Biochemist: The target is the ribosomal protein S5 domain 2-like protein from Calocera.

Target sequence: MPYARTMRTMHHQPGIFHPRRCTCQPVLRTYATSSGSLPEGIQLVVTDRIVHRKSVFVGRACRITDPSQVPPVIAFLRSERRIAKASHPTIYAYRCQVGSVLHHGNDDDGEHDAGGRIAGLLQILDVNNVLVIVTRYFGGTLLGADRFKLISQAAREALKLGGFIEKIDESTKSGKGKK

Starting binder: QNFFKKNPGLYKDFQKFVKENKSELKEFKKYPELYKDDLEDFFKFLIKKYKIDKEDKEEQIKYYFKVLLKLQ

A model of the two together, with the target as the first chain:
């Protein structure tokens, strides 16, 4: 009876983090503790809310070392009440180099072409070993093409926050520039 | 039809949406793919707000919206 090992040993009490000097930003810890705990070693950055014409966009990113880490992260996010209520909870794309093979994928989560837009951003930036997720809350105003600009903005901000891309500033323009 | 008589707040929300998105709705007529996801989100918002639980009522909302767009 190979499945008779029903000891719930897999129910590890999570490693309790200690927010020692916690300035306790209003950033909510959105991880679920029971049904979709983040995989071990995943650190998920979260952007500030980007608001445009009543819609709200939130970017998230994490480093991944294997594509198999993607489904548990997505499941965790979709189990969080605030995220589950979104119009498009988990628009995502990833790129992940494993040995000599570059794995990639994306999901629109009901926002047609949005996953492909994030995937295109990752390709243009040549960023690997990252999962980027954008959450959109529909606000009642039609955005049209602007929604892709905001989705890309949220993805780019998550990449910056996570250290996957460097901030490009004016000083790289030969040091004279103020143009 | 009697659709808006059953849900008078729905009619007001619908009128407000059309007024606030006038140029976008004109563009929708030319480029439907550009706005269809947002429109679907709007219909889902109305369905949830007014607790519309029957698919026939959902289709009635979409049908009436098409009629209003033609009259624009």
């Amino acid at each position: 009876m190979p499945y008779a090992r029903t000891m719930r040993t897999m129910h590890h009490q999570p490693g309790i983090f200690h927010p020692r000097r916690c300035t306790c930003q209003p950033v909510l810890r959105t991880y679920a503790t029971s049904s979709g705990s983040l995989p071990e070693g995943i650190q998920l950055v979260v952007t500030d809310r980007i608001v445009h014409r009543k819609s709200v966009f939130v970017g998230r990113a994490c480093r991944i070392t294997d594509p198999s880490q993607v489904p548990p992260v997505i499941a965790f996010l979709r189990s969080e009440r605030r995220i589950a209520k979104a119009s498009h909870p988990t628009i995502y794309a990833y790129r992940c180099q494993v040995g000599s093979v570059l794995h990639h994928g994306n999901d629109d989560d009901g926002e047609h072409d949005a996953g492909g837009r994030i995937a295109g951003l990752l390709q243009i930036l040549d960023v690997n070993n990252v999962l980027v997720i954008v959450t959109r809350y529909f606000g009642g105003t039609l955005l049209g093409a602007d929604r892709f600009k905001l989705i890309s903005q949220a993805a780019r901000e998550a990449l910056k926050l996570g250290g996957f891309i460097e901030k490009i500033d004016e000083s790289t323009k030969s040091g004279k520039g103020k143009k | 039809q009697n659709f808006f008589k059953k849900n008078p707040g729905l009619y007001k929300d619908f009128q407000k949406f059309v007024k606030e998105n006038k140029s976008e709705l004109k563009e929708f007529k030319k480029y439907p793919e550009l706005y269809k996801d947002d429109l679907e989100d709007f219909f889902k918002f109305l369905i949830k707000k007014y607790k519309i639980d029957k698919e026939d009522k959902e289709e009635q909302i979409k049908y009436y919206f098409k009629v209003l767009l033609k009259l624009q």

Structural biologist: Every structure and every effect on binding here comes from computation rather than measurement.

Biochemist: What does K36->L do in the binder's second helix?

Structural biologist: Predicted affinity is essentially unchanged. The lysine rests against the target's H112, while leucine finds no lasting partner, so that contact appears dispensable. We keep the starting design.

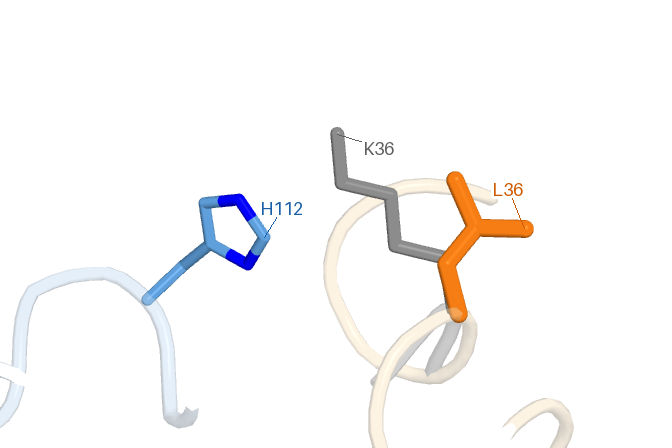
K36->L beside the target's H112, with the old side chain gray, the new one orange and target residues blue. Each close-up shows one of several predicted models, with close polar atoms joined by dashes; only those that persist from model to model count as bonds in the text.

Biochemist: And L25->A + K36->Q + D37->H?

Structural biologist: That is predicted to weaken binding, and it is dropped. Originally, the binder's L25 in the first helix touches the target's L142, and D37 hydrogen-bonds to the target's H112 and forms a salt bridge with its R147. Alanine offers less hydrophobic surface and histidine lacks the negative charge. Either could matter, but the mutations come together and the new complex cannot be placed reliably.

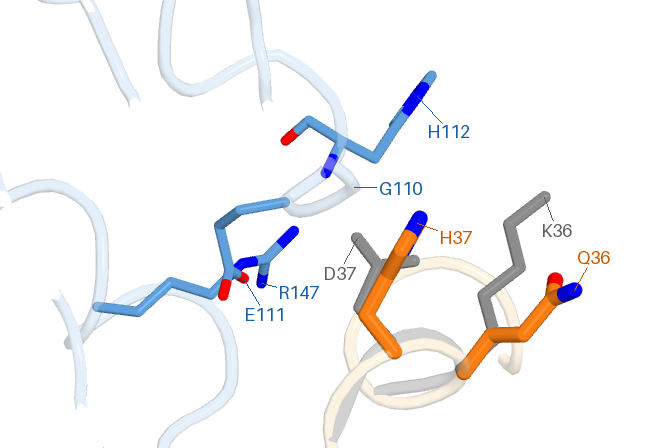
D37->H and K36->Q near the target's G110, E111, H112 and R147.

Biochemist: What about Y35->L in the second helix?

Structural biologist: Predicted affinity falls sharply, so tyrosine stays. It lies against the target's L142 and G144, whereas the leucine design has no dependable binding position. Glycine leaves the backbone exposed, and a broad, flat ring probably covers that surface better than a branched side chain.

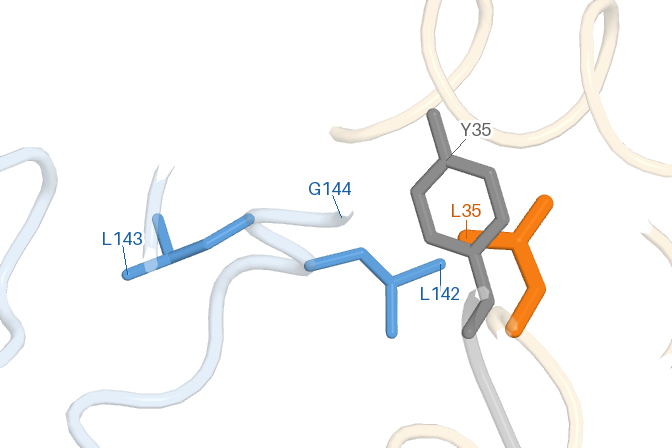
Y35->L overlaid on the earlier design's pose, with the target's L142, L143 and G144.

Biochemist: How does E24->M + E33->A + L34->A fare?

Structural biologist: It is predicted to weaken binding greatly and is set aside. The binder's E24 pairs with the target's R53, and E33 only grazes R147. The binder's L34 covers the target's G144 and A145 while its backbone hydrogen-bonds to R147. Trimming that leucine could uncover the patch, though without a trustworthy model I cannot single it out.

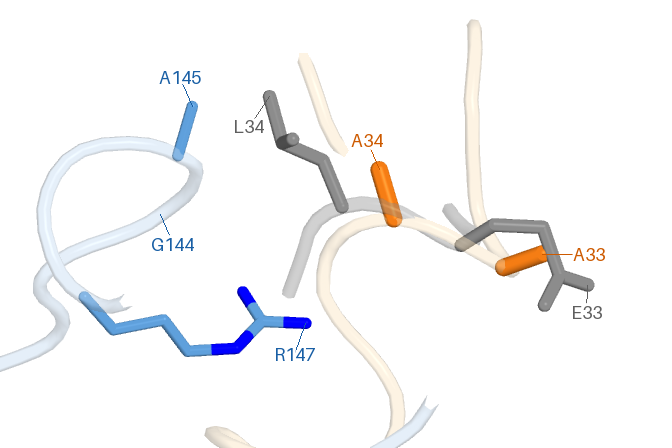
L34->A and E33->A near the target's G144, A145 and R147.

Biochemist: Suppose only that first-helix position changes, with E24->N?

Structural biologist: Predicted affinity holds about level. Asparagine gives up the salt bridge to the target's R53, but still touches L142 and adds a hydrogen bond to its backbone. The exchange seems roughly even, and the starting design remains the best design so far.

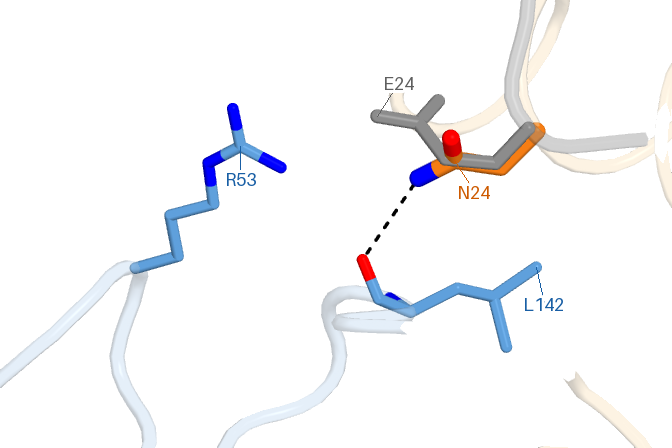
E24->N with the target's R53 and L142.

Biochemist: What happens with D38->E in the second helix?

Structural biologist: Predicted affinity rises substantially, making this the best design so far. Aspartate already pairs with the target's R136, touches F138 and L142, and hydrogen-bonds to the backbone of L143. Glutamate keeps all that, adds a salt bridge to R147 and a hydrogen bond to the G144 backbone, and nestles against R136, L143 and R147.

The extra methylene probably lets the carboxylate reach further among the arginines and backbone amides. The gain comes even though the binder's D37 loses its own bridge to R147 and the target's acidic E111 remains close.

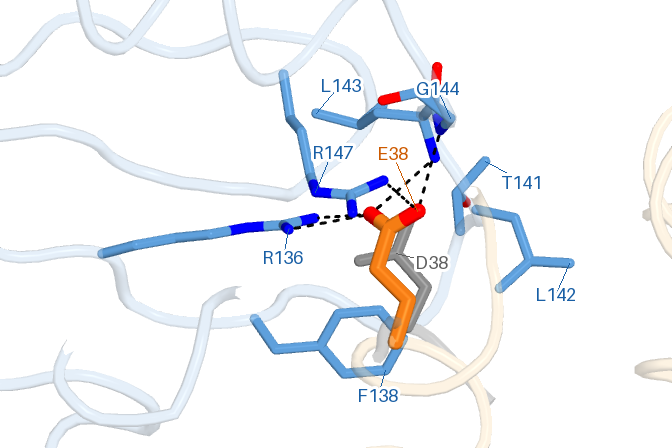
D38->E among the target's R136, F138, L142, L143, G144 and R147.

Biochemist: With E38 in place, what does N21->Y do?

Structural biologist: It is predicted to weaken binding severely, so we retain asparagine. From the first helix, N21 hydrogen-bonds to the backbone of the target's L142. Tyrosine still touches L142 but bonds to T141 instead.

Elsewhere, the binder's F45 gains contact with the target's F138 and G140, and D37 recovers R147. However, the binder's E24 loses R53, L25 loses L142, and E38 loses F138. I infer that the bulky ring shifts the binder into a poorer fit.

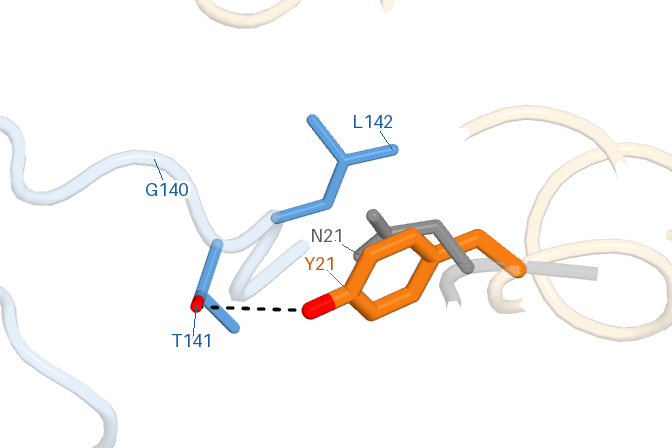
N21->Y beside the target's G140, T141 and L142.

Biochemist: And E38->P?

Structural biologist: Predicted affinity falls steeply, and no convincing complex emerges. Proline has no carboxylate for the target's R136, R147 or backbone amides, and it may also distort the binder's second helix. It is rejected.

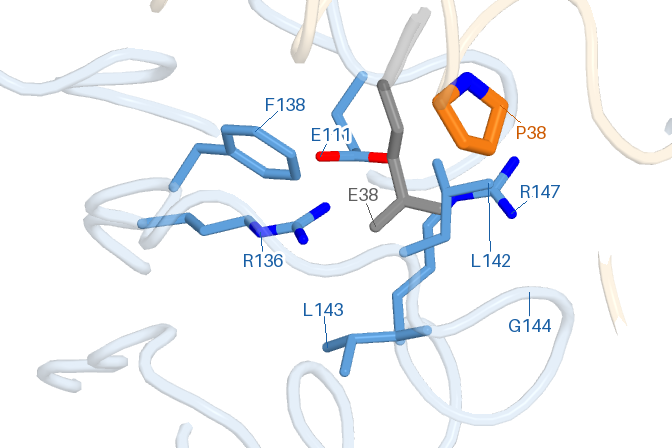
E38->P with the target's E111, R136, F138, L142, L143, G144 and R147.

Biochemist: What about a small polar residue there, E38->S?

Structural biologist: This too is predicted to weaken binding greatly, leaving the binder's placement uncertain. Serine can hydrogen-bond, but it is short and neutral. Together with aspartate and proline, it suggests that the site rewards both reach and negative charge. E38 stays.

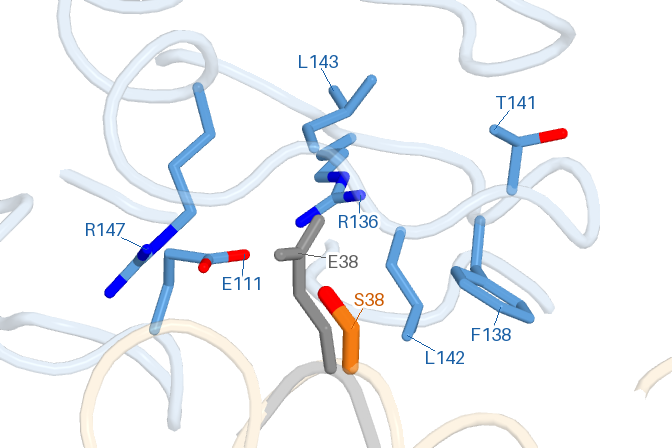
E38->S near the target's R136, F138, L142, L143 and R147.

Biochemist: How about N21->D + E24->D + L34->Q?

Structural biologist: Predicted affinity falls a long way, and the design is discarded. The binder's N21 loses the amide it offers the target's L142 backbone, the acid facing R53 gets shorter, and a polar group replaces the leucine over G144 and A145. Any of these could contribute, and the modelled complex is too uncertain to separate them.

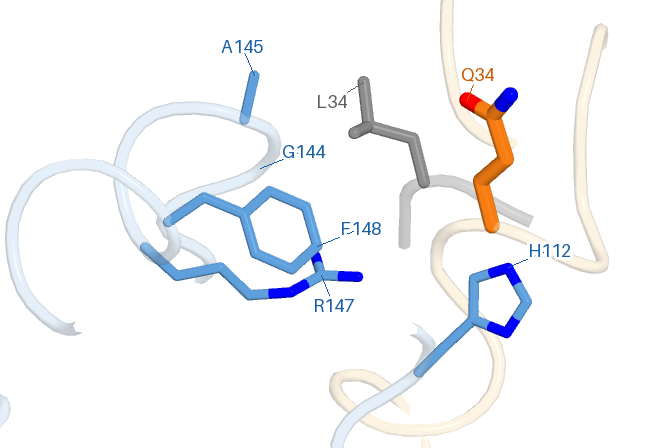
L34->Q near the target's H112, G144, A145, R147 and F148.

Biochemist: What does E24->Q give?

Structural biologist: Predicted affinity rises, and this becomes the best design so far. Glutamine trades the salt bridge with the target's R53 for a hydrogen bond to the L142 backbone, still touching that leucine. The binder's N21 also gains a bond to the target's G140 backbone. The bridge to the target's R147 passes from E38 back to D37, and E38 is no longer close to the target's E111.

Asparagine makes the same local trade without a gain. Glutamine's length may suit it better, but asparagine is assessed with D38 and glutamine with E38, so the comparison is imperfect.

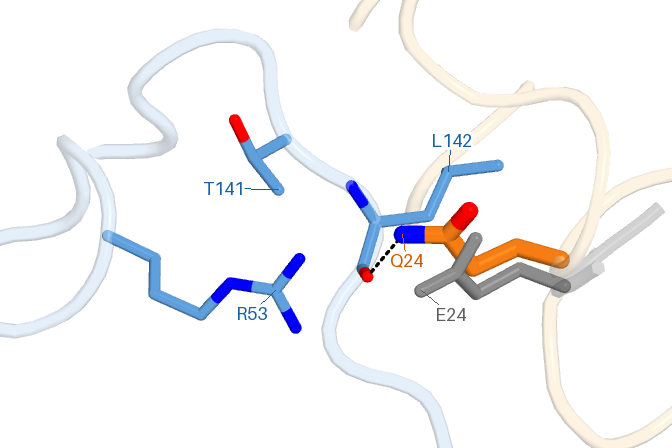
E24->Q with the target's R53, T141 and L142.

Biochemist: From there, what about L25->K + E38->M + D41->E?

Structural biologist: A large fall in predicted affinity rules it out, with no reliable arrangement to inspect. The binder's L25 turns charged beside the target's L142, and E38 loses the charge that pairs with R136. The binder's D41, which hydrogen-bonds to the target's H88 and touches F138, grows longer. Losing E38 fits the earlier pattern, but the others may share responsibility.

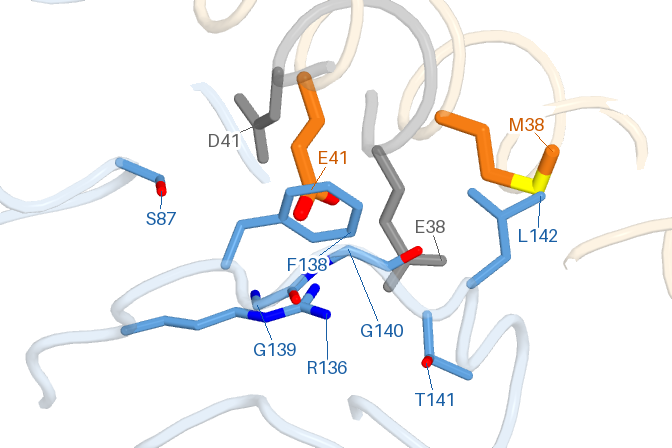
E38->M and D41->E overlaid on the earlier design's pose, near the target's S87, R136, F138 and L142.

Biochemist: And Y31->K, in the loop between those helices?

Structural biologist: Predicted affinity hardly moves. Neither side chain makes steady contact with the target, which may explain the tolerance. Tyrosine is retained.

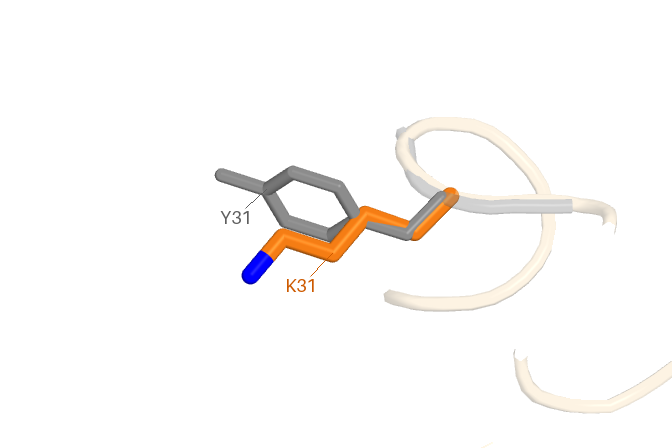
Y31->K, with no target residue near enough to draw.

Biochemist: What comes of F3->Y + E40->L + D53->P?

Structural biologist: Together they are predicted to strengthen binding, and all are carried into the best design so far. Binder positions 3 and 53 are in loops, and 40 is in the second helix. None steadily touches the target before or after, so contacts do not explain the gain. An effect on the binder's own fold is possible, but no individual mutation can take the credit.

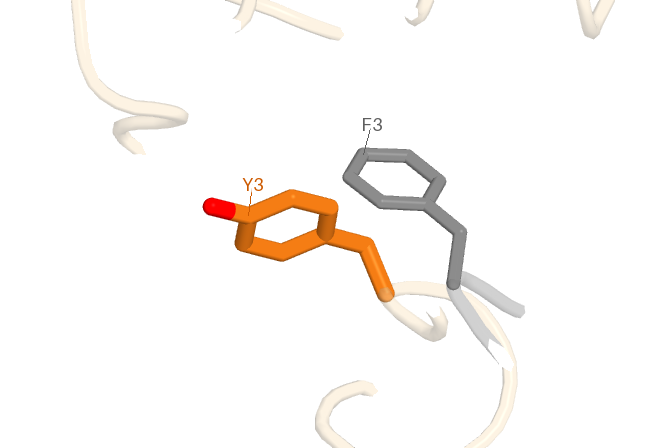
F3->Y, with no target residue within drawing range.

Biochemist: How does K12->R in the first helix compare?

Structural biologist: Predicted affinity stays much the same. The positive charge is conserved and neither residue engages the target persistently, so we keep lysine.

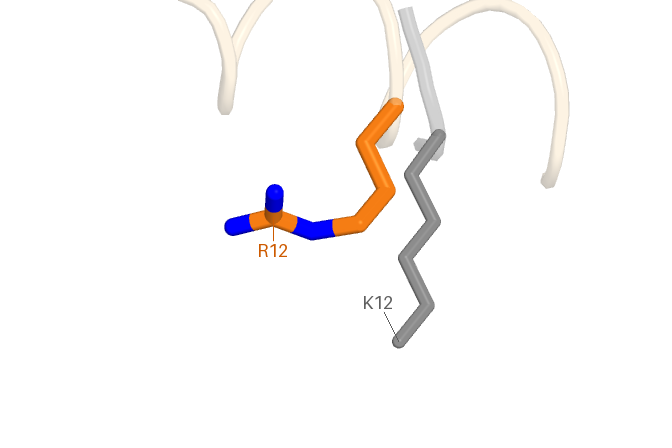
K12->R, with no target residue close enough to show.

Biochemist: And F42->Y in the second helix?

Structural biologist: It is predicted to leave binding about as strong. Phenylalanine by now only brushes the target's F138. Tyrosine sits against it more fully, but the binder's D37 loses its bridge to R147, and the changes may cancel. F42 stays.

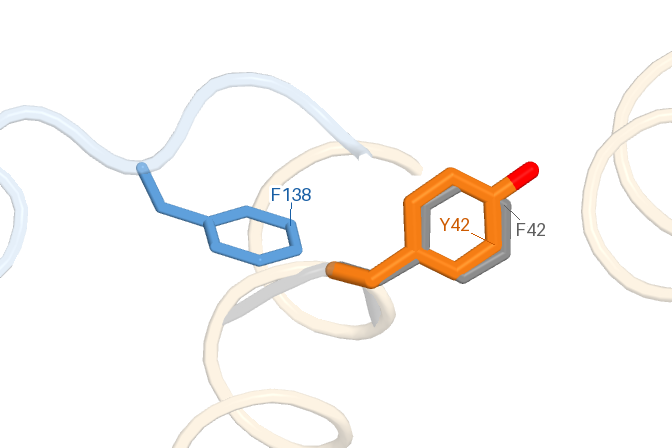
F42->Y beside the target's F138.

Biochemist: What about L25->Q + E33->Q + E38->I?

Structural biologist: Predicted affinity falls heavily, with no well-defined complex, so it is not adopted. The binder's L25 becomes polar beside the target's L142, while E33 has only a marginal contact with R147 to lose. Isoleucine cannot reproduce E38's bonds to the target's R136 and the L143 and G144 backbone. That is a plausible cause, though not an isolated one.

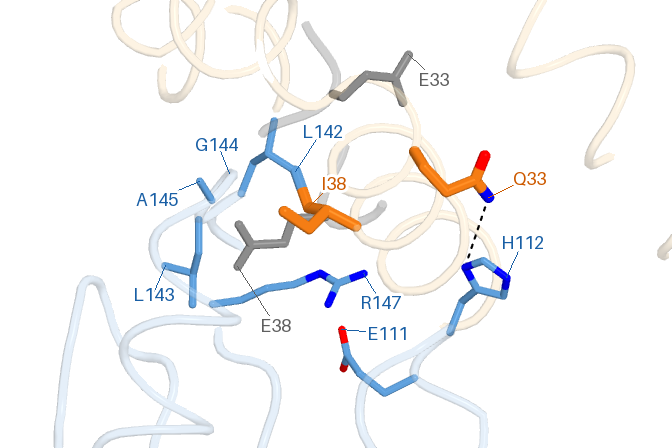
E38->I and E33->Q near the target's E111, H112, L142, L143, G144 and R147.

Biochemist: Which design is best overall?

Structural biologist: The one carrying F3->Y + E24->Q + D38->E + E40->L + D53->P. Its predicted affinity is far above the starting design's, and its interface is modelled with confidence.

Final binder: QNYFKKNPGLYKDFQKFVKENKSQLKEFKKYPELYKDELLDFFKFLIKKYKIPKEDKEEQIKYYFKVLLKLQ

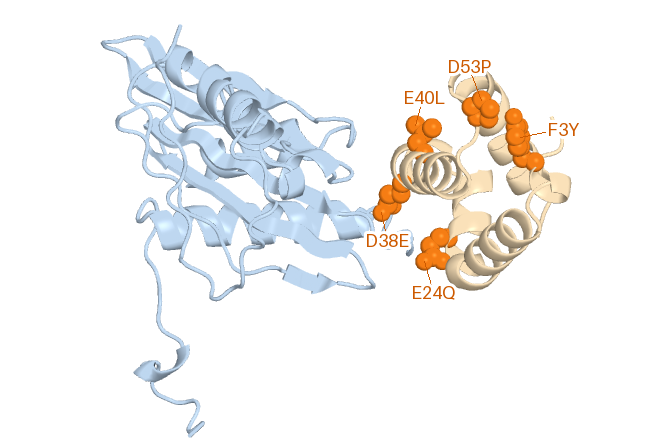
The whole final complex, with the target pale blue, the binder pale orange and side chains that differ from the start as orange spheres.

Biochemist: So what does this target want from a binder?

Structural biologist: The predictions favor surrounding the target's L142 with the binder's hydrophobic F17, L25, Y35 and L39, with L34 covering the target's G144 and A145. They favor amides at binder positions 21 and 24 to hydrogen-bond to that loop's backbone. Above all, they favor glutamate at 38, reaching the target's R136 and the backbone of L143 and G144.

Around that core, the binder's acids E20, D37 and D41 meet the target's K54, H112 and R147, and H88, respectively, although none is changed on its own. Binder positions 12, 31, 36 and 42 tolerate the replacements tried. The predictions argue against a bulky ring at 21, leucine in place of the tyrosine at 35, and a shorter or uncharged side chain at 38.